Fitting a minibinder to a Cof-like hydrolase

How does a small helical protein grip a surface where nonpolar side chains sit among charges and exposed backbone? Covering nonpolar atoms is generally favorable, but a polar group that loses its water needs a new partner. This site on a Cof-like hydrolase from Bacteroidales poses that problem to a 70-residue minibinder. Every structure and binding effect described here is a model prediction, not an experimental finding.

Target sequence: MDDKTQHPINAAYRGTLMDTLGITFTHLSPGRTEAVMQVDKRVCQPFGLLHGGATLALAESVAGQGSLTLCTPDEMAAGIQVSGNHISPAKEGDQVHAVGTLVHQGRSSHIWNIDIFTSAGRLVSTVRVVNSILKRK

Starting binder: SNEEKKDFESMSAEELREEMKEIKEEMEELAEFLEATADGKGRKERAKKFDRLQVLQRQLNRAEHALANQ

The binder meets the target mainly through two helices. Each mutant carries several binder substitutions and is compared with the working design, the best so far, from which it is made.

Per the model, E35D, D51Y, L53F and R58Q together probably impair recognition of the target. Tyr51 on helix 2 gives up a salt bridge to target Arg136. Binder Phe53 reaches further, to target Ala11 and Ala12, but helix 1 loses packing on target Pro8 and Ala11, perhaps displaced by the ring. Binder Asp35 keeps its salt bridge, while Gln58 trades packing for another backbone hydrogen bond.

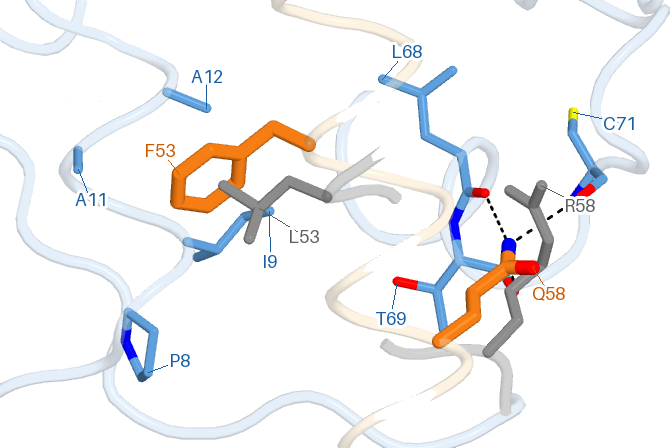
R58Q and L53F near target Pro8, Ala12, Leu68 and Cys71, with old side chains gray, new ones orange and target residues blue. The close-ups each come from a single predicted structure, whose polar contacts are dashed; the text counts only contacts that most of the models share.

E19A, L34F and N61F on the binder: predicted binding is up, and this becomes the working design. On helix 2, Asn61 touches only target Pro30, whereas Phe61 also covers target Leu28, Ser29 and Thr69. Burying that surface under a ring plausibly outweighs the hydrogen bond lost at binder Gln57, although no substitution is tested alone. Binder Phe34 keeps leucine's partners, and Ala19 has none.

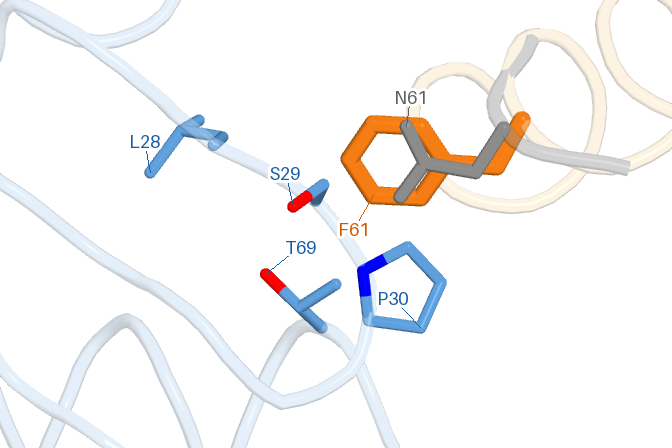
N61F beside target Leu28, Ser29, Pro30 and Thr69.

For E35K, L53I, Q54D and R58P, the call is that predicted binding falls sharply. No reliable pose emerges, so we can only reason from the old contacts. Binder Lys35 puts a positive charge where glutamate pairs with target Arg14. Proline may distort helix 2, and it cannot replace binder Arg58's hydrogen bonds to the backbone of target Leu68 and Cys71.

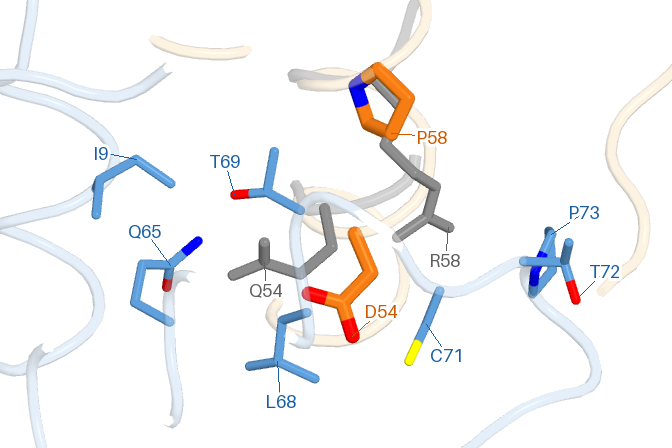
R58P and Q54D laid onto the working design's pose, near target Gln65, Leu68 and Cys71.

With F34L, A47M, D51L and F61N in place, the binder is expected to bind worse. Binder Asn61 retreats to target Pro30 alone, and binder Leu51 touches target Arg136 without pairing with its charge. Binder Gln57 regains hydrogen bonds, apparently too little compensation. This supports the value of the two phenylalanines, though the lost salt bridge could also matter.

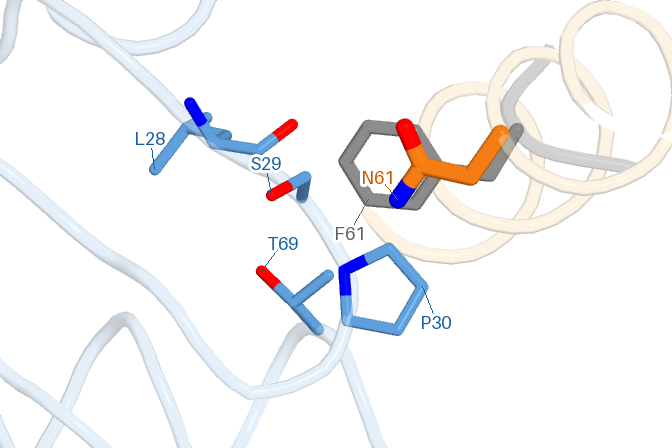
F61N beside target Leu28, Ser29, Pro30 and Thr69.

Checked in silico, A31S, E35K and F50N look like a large downgrade, and the binder cannot be placed with confidence. In the working design, Phe50 on helix 2 rests against target Ala12, Tyr13 and Leu68, a nonpolar patch that probably suits asparagine poorly. The charge reversal facing target Arg14 also recurs.

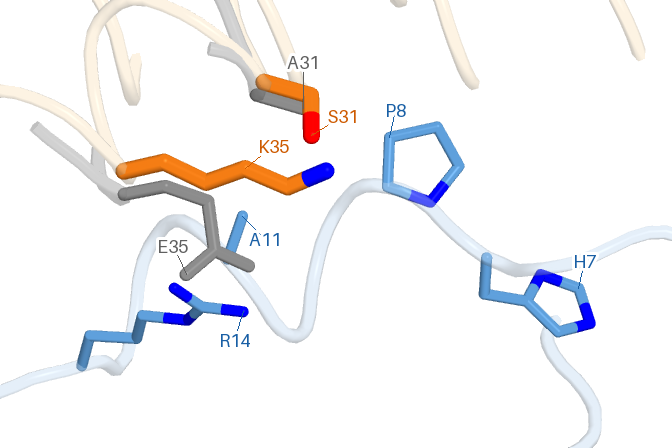
E35K and A31S near target His7, Pro8, Ala11 and Arg14.

The model suggests that E3R, A31V, E35D and Q57F greatly impair recognition. Binder Phe57 adds contacts with target His7, Pro8 and Ile9, and binder Val31 adds target Ala11. Target Arg14 keeps its salt bridge but loses packing from binder positions 35 and 38. These contacts do not readily explain so large a drop.

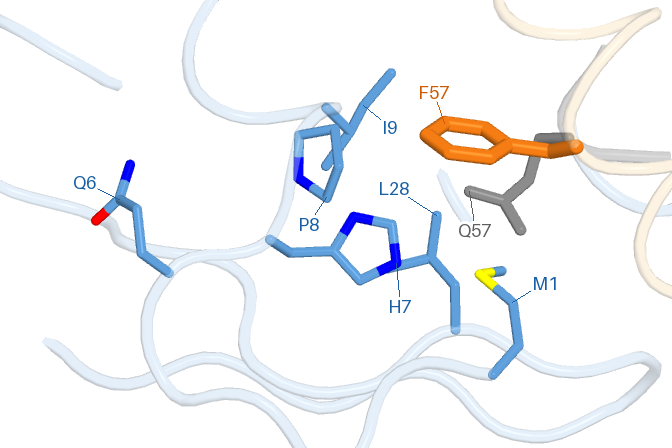
Q57F among target His7, Pro8, Ile9 and Leu28.

A38L, F50A and Q57R on the binder: predicted binding is far below that of the working design, with no trustworthy pose. Alanine removes the binder's ring at position 50, possibly leaving a cavity. Meanwhile, binder Leu38 adds bulk to the loop beside target Arg14, and binder Arg57 brings charge to a position facing target Leu28.

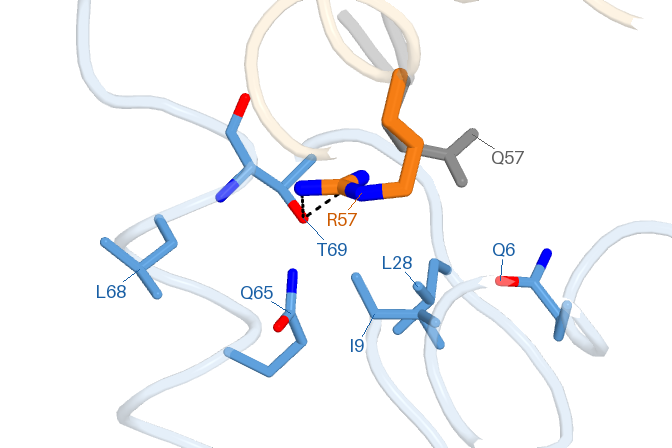
Q57R near target Ile9, Leu28 and Gln65.

The call for R46Y, L53Y and R58K is that predicted binding is about flat, so the working design stays. Binder Tyr53 keeps leucine's packing and hydrogen bonds to the backbone of target Pro8, while binder Tyr46 and Lys58 both still bond to target backbone. Helix 1 again loses packing on target Pro8 and Ala11, which may cancel any gain.

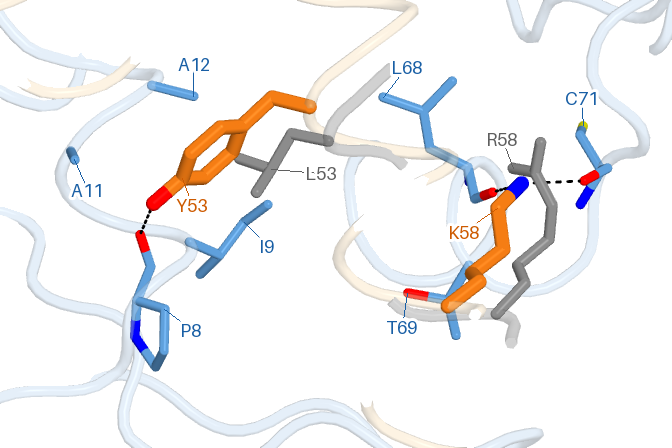
R58K and L53Y near target Pro8, Ile9, Leu68 and Cys71.

With K24R, Q54N, V55S and Q57L in place, the binder is predicted to bind better, and this mutant becomes the working design. Lys24 on helix 1 has no steady partner, but arginine forms a salt bridge with target Asp2 and lies against target Lys4. On helix 2, position 57 shifts from target Leu28 to Ile9, a natural nonpolar partner for leucine. Binder Asn54 keeps the hydrogen bond to target Gln65 while releasing target Leu68, and binder Ser55 lets go of target Pro73. The new contacts plausibly outweigh these losses, but the credit belongs to the set.

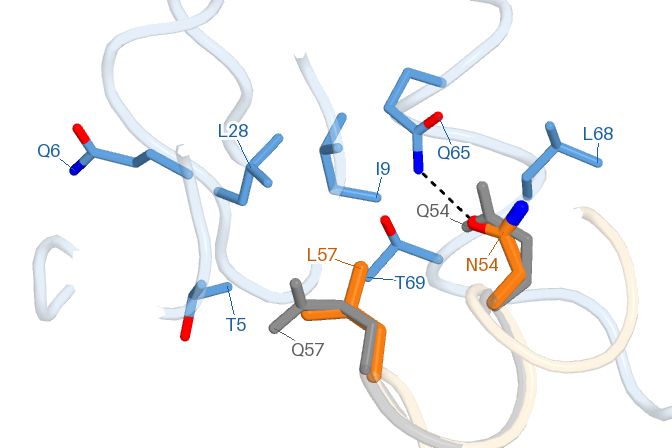
Q54N and Q57L near target Ile9, Leu28, Gln65 and Leu68.

In silico, R24K, M27I, E28D and R46Y look like a severe downgrade. Binder Lys24 keeps its charge yet loses target Asp2, and the shorter binder Asp28 drops a hydrogen bond to target His7. Target Arg14 loses both its backbone bond to binder position 46 and its salt bridge to binder Glu35. Reach and geometry seem to matter even when charge is conserved.

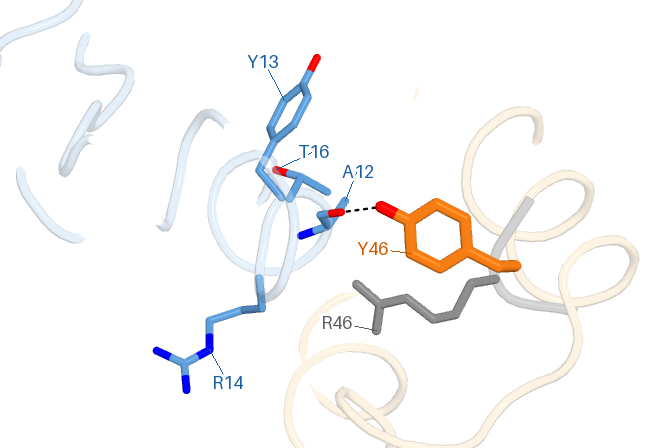
R46Y beside target Ala12, Tyr13 and Arg14.

According to the model, R24Y, F34Q and D51G probably damage recognition badly, and the pose becomes uncertain. The old side chains supply salt bridges to target Asp2 and Arg136 and cover target Ala11 and Ala12. The replacements are ill suited to these jobs, and glycine may also loosen helix 2.

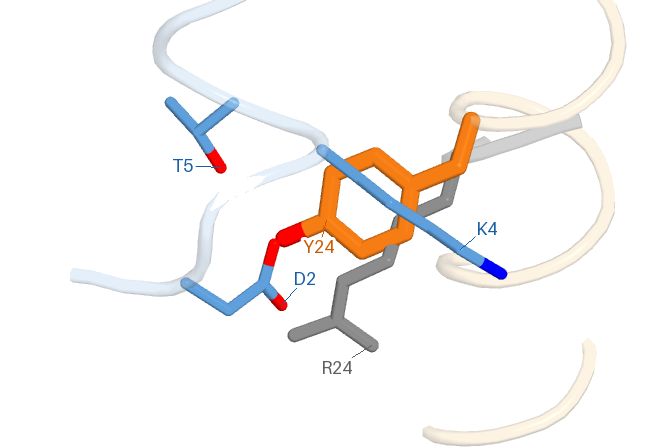
R24Y laid onto the working design's pose, near target Asp2, Lys4 and Thr5.

F50Y, N54A and F61I on the binder: computed binding is sharply down, with no dependable placement. Alanine cannot keep the hydrogen bond to target Gln65, and isoleucine lacks the broad ring that covers target Leu28 through Pro30. The hydroxyl of binder Tyr50 may also be costly to bury.

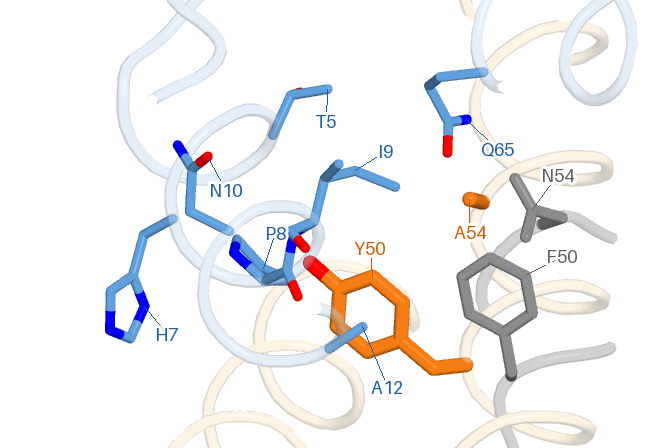
F50Y and N54A laid onto the working design's pose, near target Ile9, Ala12 and Gln65.

For M27L, E28F, F34W and A38D, the prediction is a steep fall in binding. Without a convincing complex, the causes are conjecture. Binder Trp34 may be too large against target Ala11 and Ala12, and binder Phe28 cannot replace glutamate's hydrogen bond to target His7.

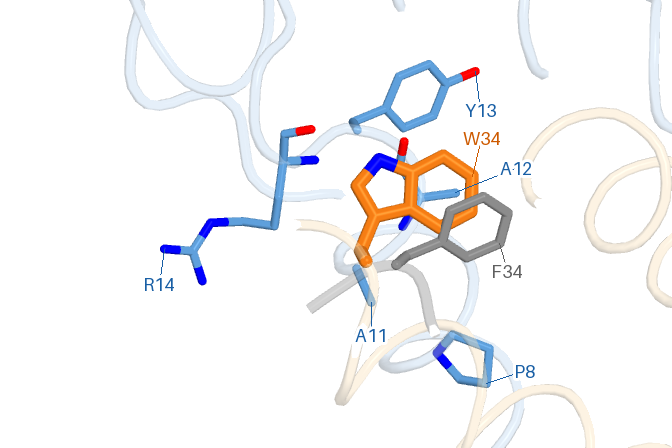
F34W laid onto the working design's pose, near target Ala11 and Ala12.

With R24M, A31L, R46E and L53R in place, the binder is expected to bind far worse, and its position is unresolved. Methionine cannot form the salt bridge to target Asp2, and glutamate cannot donate hydrogen bonds to the backbone of target Ala12 and Arg14. Binder Arg53 would also bring charge against nonpolar target Pro8 and Ile9.

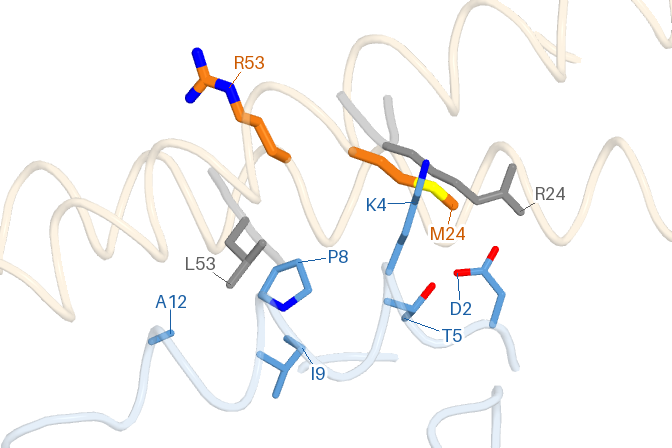
R24M and L53R laid onto the working design's pose, near target Asp2, Lys4, Pro8 and Ile9.

Checked computationally, M27R, E35D, R46Y and F61Y look like a major downgrade, yielding no credible pose. Binder Met27 normally lies against target Thr5 and Pro8, where charge may be unwelcome, and a hydroxyl could disturb the ring's fit at binder position 61. R46Y also appears in the mutant that comes out level, so it need not be the cause.

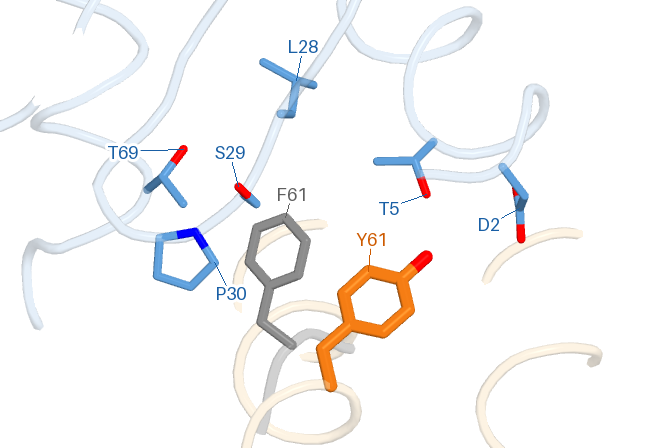
F61Y laid onto the working design's pose, near target Leu28, Ser29, Pro30 and Thr69.

Per the model, A38E, R46M and F50Y probably impair recognition severely, and no bound arrangement is firmly predicted. Methionine cannot make the side-chain hydrogen bonds of binder Arg46, and glutamate may crowd the loop beside target Arg14. Binder Tyr50 again accompanies a large loss, suggesting that its hydroxyl is hard to accommodate.

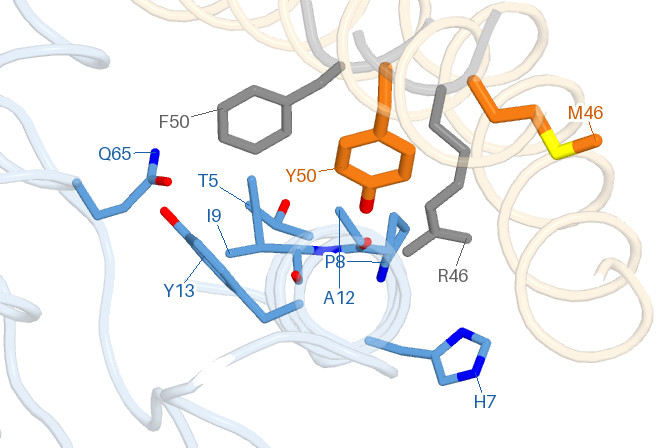
F50Y and R46M laid onto the working design's pose, near target Ala12, Tyr13 and Gln65.

The best design overall carries E19A, L34F and N61F together with K24R, Q54N, V55S and Q57L. It is predicted to bind far better than the start, through a confidently modelled interface.

Final binder: SNEEKKDFESMSAEELREAMKEIREEMEELAEFFEATADGKGRKERAKKFDRLNSLLRQLFRAEHALANQ

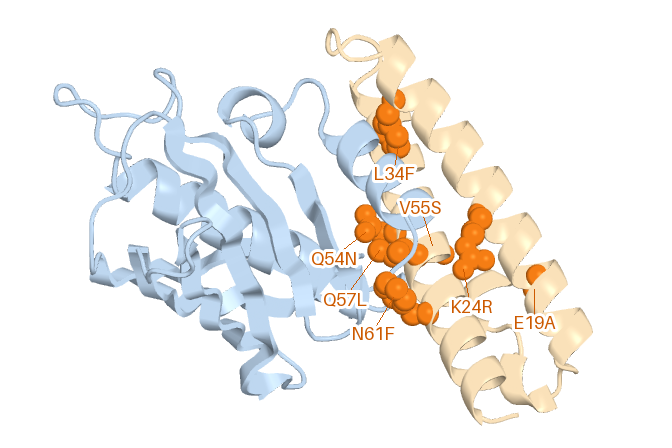
The final complex, with the target pale blue, the binder pale orange and side chains that differ from the start as orange spheres.

Since substitutions always come in groups, each positional preference is an inference. The predictions favor a nonpolar core: binder Phe50 on target Ala12, Tyr13 and Leu68; binder Phe61 across target Leu28 through Pro30 and Thr69; and binder Phe34 on target Ala11 and Ala12. Binder Met27, Leu53 and Leu57 complete it around target Pro8 and Ile9, while binder positions 31 and 38 fare best as small alanines.

Around that core, the predictions favor matched polar partners. The binder's Arg24, Glu35 and Asp51 pair with the target's Asp2, Arg14 and Arg136, respectively. Binder Glu28 and Asn54 hydrogen bond to target His7 and Gln65, and binder Arg46 and Arg58 reach exposed target backbone. The changes to avoid, on this evidence, are reversing or removing the paired charges, shortening the binder's Glu35, replacing its Phe50 even with tyrosine, adding charge to the core, and putting proline or glycine in helix 2.